Residue replacements in a minibinder against an IclR helix-turn-helix protein

The target was an IclR helix-turn-helix domain-containing protein from Nocardioidaceae.

Target sequence: MSSDTPSKAPPTPFRGREPGAVDNAFAILEQVARSGAGVSAREIAESLGMPRATAYRILKHLVQQEYLVRSPDLSGFALGQRVRNLAGAVAPLDPTGGP

Starting binder sequence: MEKEDKEELKKFKKILEIKIDAYKFLKKNEKVSKKIIENLIDSIEWIANQIKFLENGEDVSIKSLEIDVIQFEKKYKKLLSKEHLEKLEEFLNQ

Predicted structure:
């Protein structure tokens, strides 16, 4: 029965331009963090040199997954609760260092 | 559930219509800042793209639309006409 195919590993996922949308999604998240709450889709696309259509599609996915939310004043976007959840799982710092 | 998908599309389209009409109303008012007009244009573009995704069979966040409408009414309450506010309240009552 091939209907329940385990997740096929894509061939060499760390190669080529296949994860261009993945790279763009992280770039967008980082841009929102840098700009602060209220950065617009236009400002994000301009800062990243990204076509607006590309930015809107990726922003849609990030909002669906709650990595982003529309900012309360409708000026743009802010980081969503799912980012806080990820931050809570960050590995502890090495106890020998500190900054 | 199919009926809910069509109802979601109707909700997005109704909000787009209200925002476009609000844009036409507000751009004639010289006291409204350029930034407010730019934010409204960005909001219209966001909604329009959600509609395109829905029409192509892609999922969108209906929760984000509901939040958008609440914030739109709150932010623009003093700028909008009584007719616009009535349409927004009708939408929020579903």
């Amino acid at each position: 029965m091939s209907s329940d195919t385990p997740s096929k590993a894509p061939p060499t996922p760390f190669r080529g331009r296949e994860p261009g949308a993945v790279d763009n999604a992280f770039a967008i998240l980082e841009q929102v963090a840098r700009s602060g709450a209220g950065v617009s889709a236009r400002e994000i696309a301009e800062s990243l040199g990204m076509p607006r259509a590309t930015a809107y599609r990726i922003l849609k996915h990030l909002v669906q997954q709650e990595y982003l939310v529309r900012s309360p004043d409708l000026s743009g976007f802010a980081l969503g609760q799912r980012v806080r959840n990820l931050a809570g799982a960050v590995a502890p710092l090495d106890p020998t260092g500190g900054p | 559930m199919e009926k809910e998908d069509k109802e979601e599309l109707k909700k997005f389209k109704k909000i787009l219509e209200i925002k476009i009409d609000a844009y036409k109303f507000l751009k004639k008012n010289e006291k409204v800042s350029k930034k407010i007009i730019e934010n409204l244009i960005d909001s219209i573009e966001w909604i329009a793209n959600q509609i395109k995704f829905l029409e192509n069979g892609e999922d969108v966040s209906i929760k984000s639309l509901e939040i958008d409408v609440i914030q739109f009414e709150k932010k623009y309450k003093k700028l909008l006409s009584k007719e616009h506010l009535e349409k927004l309240e009708e939408f929020l009552n579903q």

All structures were computed, and the effects on binding were estimated from them without any experimental test.

The first candidate carried N39A+S43A+Q50M+D59E. In binder helix 2, Asn39 had rested against target Ser75, while Ser43 and Gln50 grazed target Arg70 and Lys60, respectively. Binder loop residue Asp59 had brushed target Lys60 and Gln64. Predicted affinity was higher, and the candidate became the current lead. The alanines made only marginal contact, Met50 lay against target Lys60, and Glu59 formed a backbone hydrogen bond to target Gln64. Binder Asp68 also gained a salt bridge to target Arg70. Closer packing around the lysine may have helped, but no single replacement could be credited.

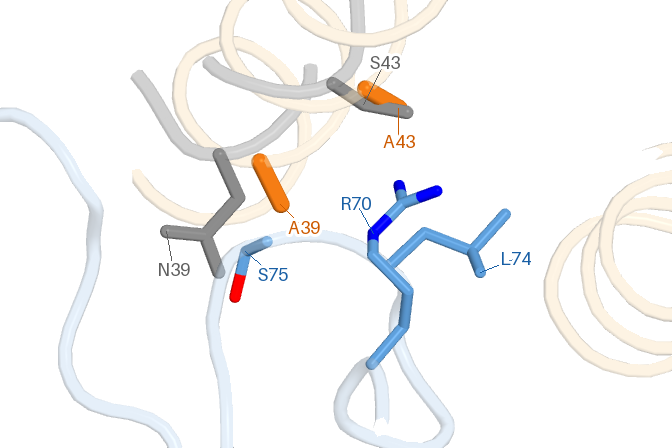
N39A and S43A near target Arg70, Leu74 and Ser75, with old side chains in gray, new ones in orange and target residues in blue. Only one of the repeated predictions is pictured each time, with dashes for its possible hydrogen bonds; a bond that most other predictions lack is treated as absent in the text.

E90K reversed a charge in binder helix 4, where Glu90 had no persistent contact with the target. The candidate outperformed the current lead in silico and replaced it. Lys90 also stayed off the interface, while binder Tyr76 gained a hydrogen bond to the backbone of target Asp73. The benefit was presumably indirect.

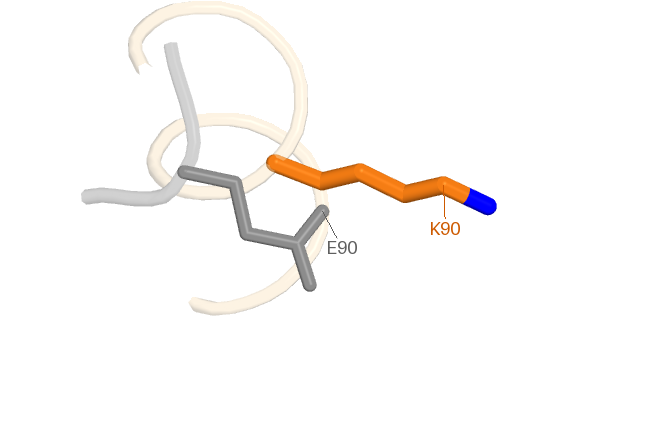
E90K, with no target residue near enough to be drawn.

N49E placed an acid in helix 2, where binder Asn49 had leaned on target Tyr56. It was computed to be strongly unfavorable and was dropped. Glu49 still met the tyrosine, but contacts with target Asp73, Leu74 and Ser75 were lost elsewhere. The cost of shielding a carboxylate from water beside the ring may have contributed.

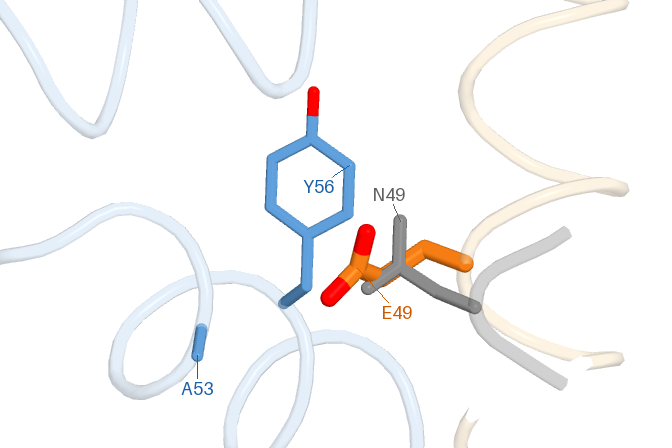
N49E beside target Ala53 and Tyr56.

The next candidate combined W46E+M50Q+D68L+Y76S. Binder Trp46 had nestled among target Tyr56, Leu59, Lys60, Arg70 and Phe77, and binder Met50, Asp68 and Tyr76 had engaged target Lys60, Arg70 and Asp73, respectively. Predicted affinity was far lower, and the current lead stood. No reliable binding arrangement emerged. Losing the broad nonpolar face of tryptophan was a plausible cause, although it could not be separated from the other changes.

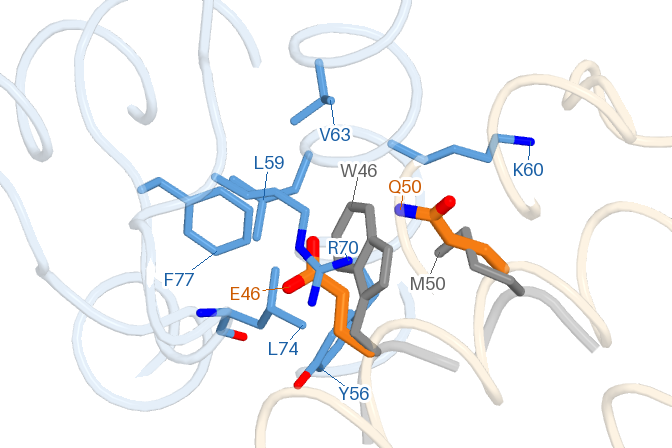
W46E and M50Q overlaid on the earlier pose, among target residues including Tyr56, Leu59, Lys60, Arg70 and Phe77.

M50D exchanged the binder methionine lying against target Lys60 for aspartate. This candidate underperformed in silico by a wide margin and was set aside. Its placement on the target was uncertain. Despite the lysine's positive charge, the site probably favored a long side chain covering its hydrocarbon stem over a short acid.

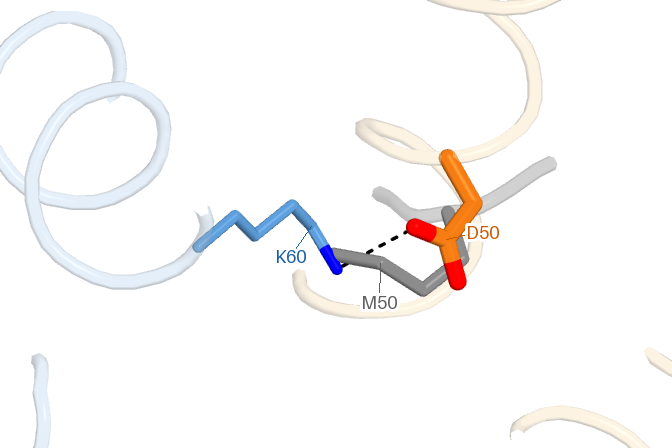
M50D next to target Lys60.

In helix 3, Q71R replaced a binder glutamine that touched target Leu74. The change was computed to be highly unfavorable and was not kept. Arg71 contacted target Pro72 and Leu74 and hydrogen-bonded to the backbone of target Arg70, but binder Tyr76 lost its bond to target Asp73. That loss, or positive charge near the target arginine, may have outweighed the added contacts.

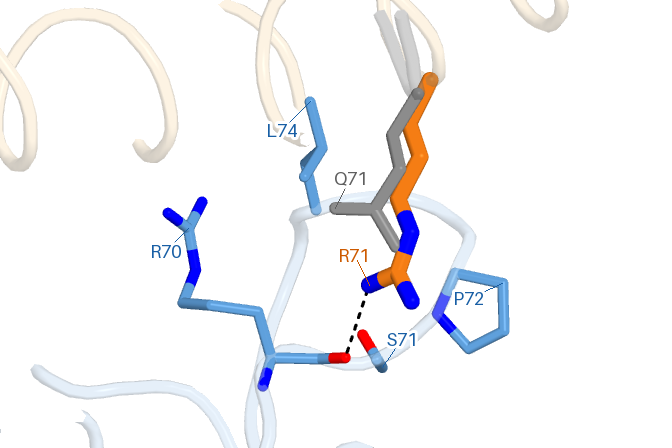
Q71R with target Arg70, Ser71, Pro72 and Leu74.

F53W enlarged binder Phe53, a helix 2 residue seated against target Tyr56, Arg57 and Lys60. Predicted affinity was much lower, so phenylalanine stayed. The complex could not be modeled with confidence, possibly because the larger indole did not fit the space occupied by the phenyl ring.

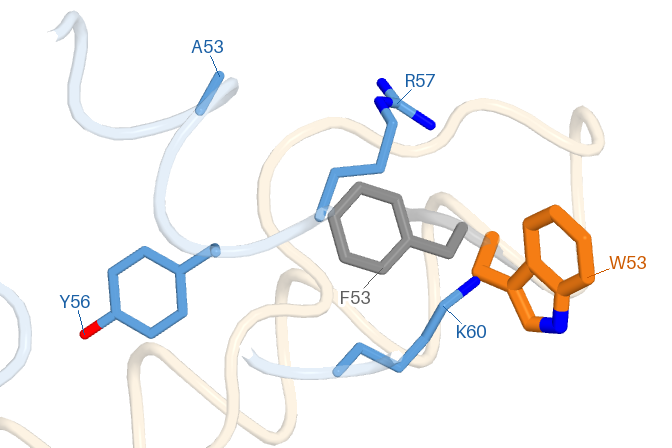
F53W superimposed on the earlier pose, with target Ala53, Tyr56, Arg57 and Lys60.

A43P introduced proline at binder Ala43, which adjoined target Leu74. The candidate greatly underperformed the current lead in silico and was discarded. No dependable pose was found. Proline lacks the backbone amide hydrogen needed within a helix and likely distorted helix 2.

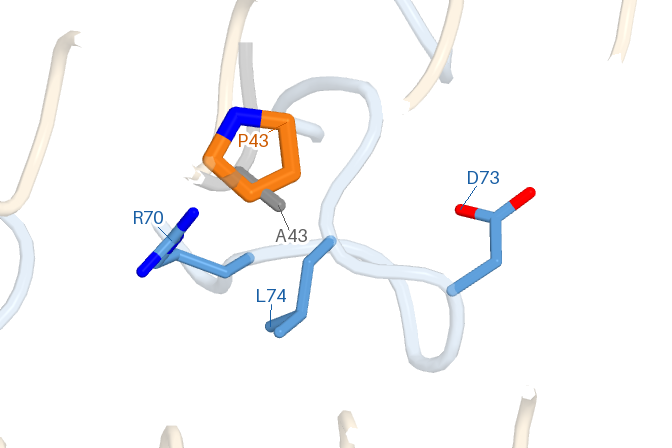
A43P near target Arg70, Asp73 and Leu74.

Q71E put an acid in place of binder Gln71, the neighbor of target Leu74. Predicted affinity was far lower, and glutamine was retained. Glu71 still touched the leucine, but the bond from binder Tyr76 to target Asp73 disappeared, as it had with arginine. Either charge at this position may therefore have disturbed the fit against that target loop.

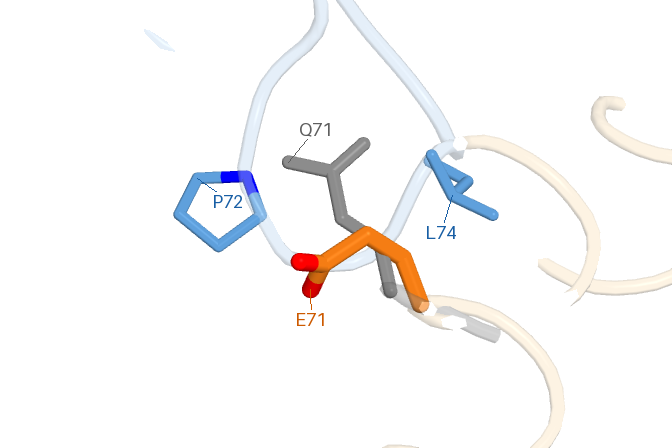
Q71E beside target Pro72 and Leu74.

D42E lengthened binder Asp42 in helix 2, which had formed a salt bridge with target Arg42 and touched target Ser75. The replacement was computed to be favorable and entered the current lead. Glu42 kept both interactions and also reached target Ser40, while binder Tyr76 settled against target Asp73. The extra methylene probably improved packing without sacrificing the charge pair.

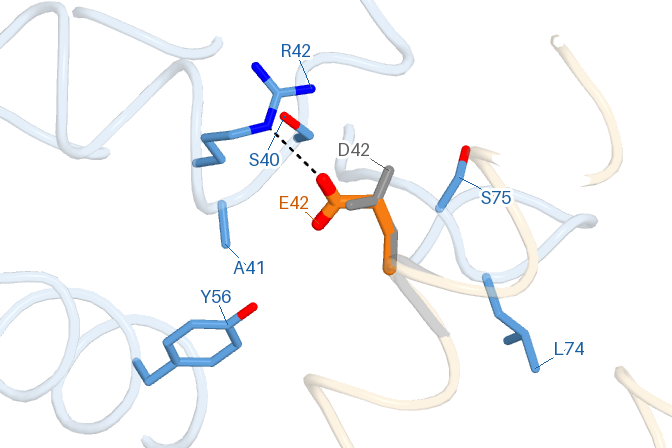
D42E with the old binder overlaid on the new pose, near target residues including Ser40, Arg42 and Ser75.

N49M substituted methionine for the binder asparagine beside target Tyr56. The candidate underperformed in silico and was not adopted. Met49 spread across target Arg52, Ala53 and Tyr56, but binder Glu42 lost its salt bridge to target Arg42, and binder Glu58 and Glu59 lost their polar links to target Lys60. In this sequence, those losses may have outweighed the gains, which included a salt bridge from binder Lys35 to target Asp73.

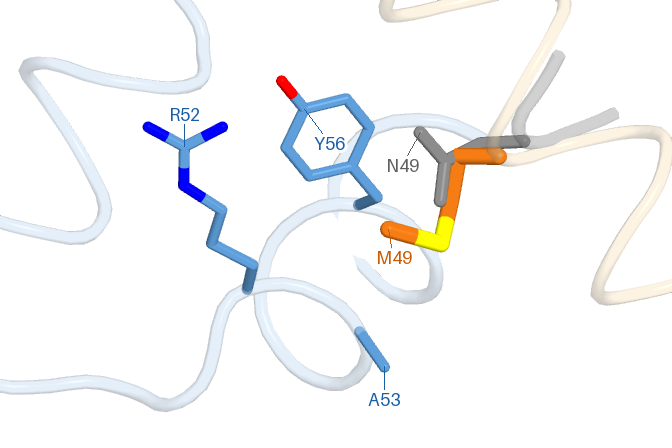
N49M with target Arg52, Ala53 and Tyr56.

E42S shortened and neutralized binder Glu42, which had contacted target Ser40, Arg42 and Ser75. Predicted affinity was lower, leaving the current lead in place. Ser42 reached only target Ser75, and the salt bridge between binder Glu45 and target Arg52 also vanished. Together with D42E, this suggested that both charge and reach mattered here.

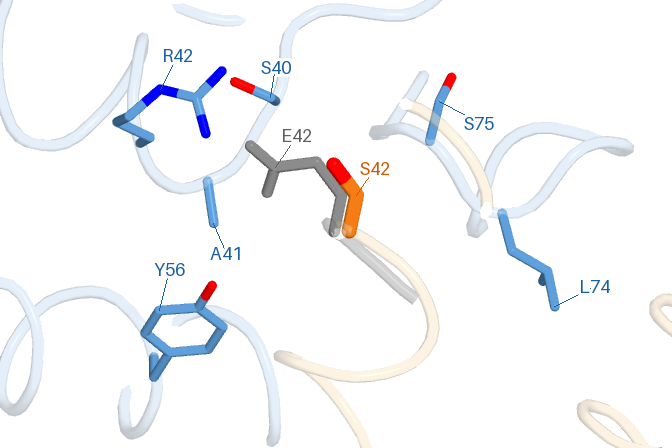
E42S near target residues including Ser40, Arg42 and Ser75.

D68F placed an aromatic ring in helix 3, where binder Asp68 had paired with target Arg70. It was computed to be strongly unfavorable and was rejected. The binder could no longer be positioned reliably. Loss of the salt bridge, added bulk or both could have been responsible.

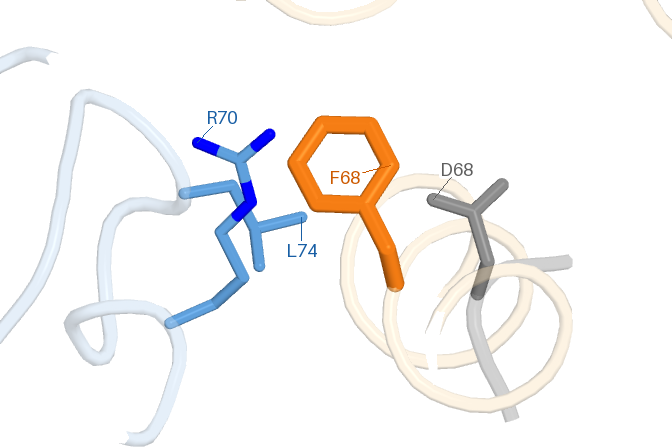
D68F beside target Arg70 and Leu74.

A39Y+E59W added two aromatic side chains. Binder Ala39 had only skimmed target Asp73 and Ser75, and in the current lead the backbone of binder Glu59 hydrogen-bonded to target Lys60. Predicted affinity was much lower, and neither replacement was kept. The binding geometry was unresolved, so crowding at either site remained a conjecture.

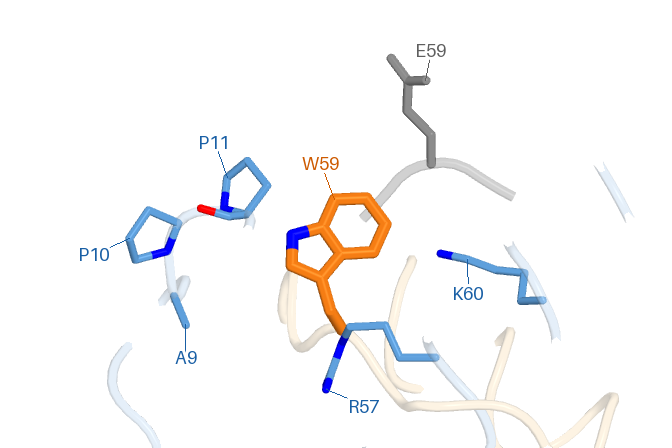
E59W placed on the earlier pose, with target Ala9, Pro10, Pro11, Arg57 and Lys60.

Another candidate carried E42T+E45Y+V60W+D68L. Binder Glu42, Glu45 and Asp68 had paired with target Arg42, Arg52 and Arg70, respectively. Binder Glu45 had also hydrogen-bonded to target Tyr56, and binder Val60 had lightly touched target Lys60. The candidate underperformed severely in silico and was dropped. It yielded no trustworthy model of the complex. Removing the arginines' acidic partners was a likely cause, although the individual effects were not isolated.

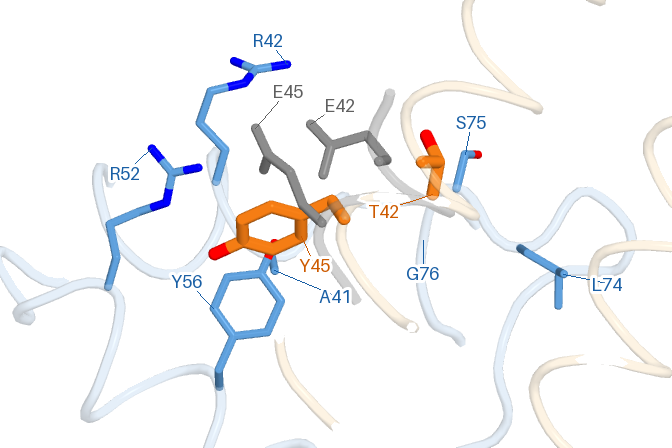
E42T and E45Y overlaid on the earlier pose, near target residues including Arg42, Arg52, Tyr56 and Ser75.

L26I+N49M altered binder Leu26, a helix 1 residue without lasting target contact, together with binder Asn49 beside target Tyr56. Predicted affinity was higher, and the candidate became the current lead. Ile26 stayed off the interface, Met49 again covered target Arg52, Ala53 and Tyr56, and binder Phe53 gained contact with target Ala53. Binder Glu58 still lost its salt bridge to target Lys60, but the polar links of binder Glu42 and Glu59 survived. Since N49M alone had been computed to be unfavorable, L26I made the difference in this pairing, perhaps by adjusting how the binder's helices packed. It was never tried by itself.

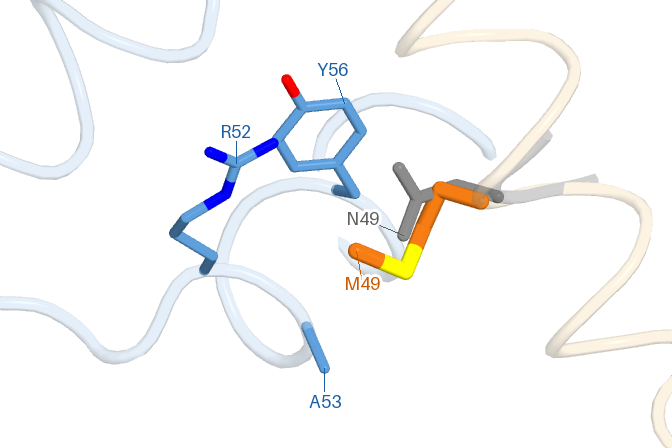
N49M in the L26I+N49M candidate, with target Arg52, Ala53 and Tyr56.

This candidate was the best overall, carrying L26I+N39A+D42E+S43A+N49M+Q50M+D59E+E90K. Its predicted affinity was far higher than that of the starting design, and its interface was modeled with confidence.

Final binder sequence: MEKEDKEELKKFKKILEIKIDAYKFIKKNEKVSKKIIEALIEAIEWIAMMIKFLENGEEVSIKSLEIDVIQFEKKYKKLLSKEHLEKLEKFLNQ

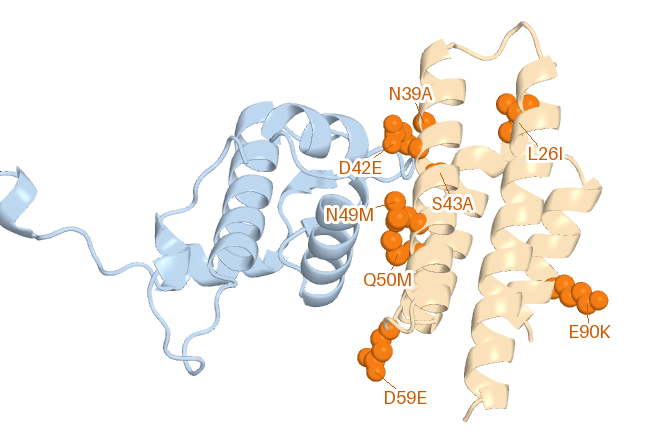
The final complex, with the target in pale blue, the binder in pale orange and side chains that differ from the start as orange spheres.

Overall, the predictions favored a nonpolar face on binder helix 2, flanked by acids. Binder Trp46, Met50 and Phe53 covered the target surface around Tyr56 and Lys60, joined by binder Met49 when Ile26 accompanied it. Binder Glu42, Glu45, Glu58 and Asp68 paired with target Arg42, Arg52, Arg57 and Arg70, respectively, with glutamate preferred over aspartate or serine at binder position 42. In helix 3, a neutral Gln71 joined Phe72, Lys75 and Tyr76 against the target loop at Asp73 and Leu74. Several of these roles, including that of Trp46, rested on modeled contacts without an isolated replacement. On the binder, the predictions argued against acids at positions 49 and 50, either charge at 71, tryptophan at 53, proline at 43 and removal of the acids at 42 and 68.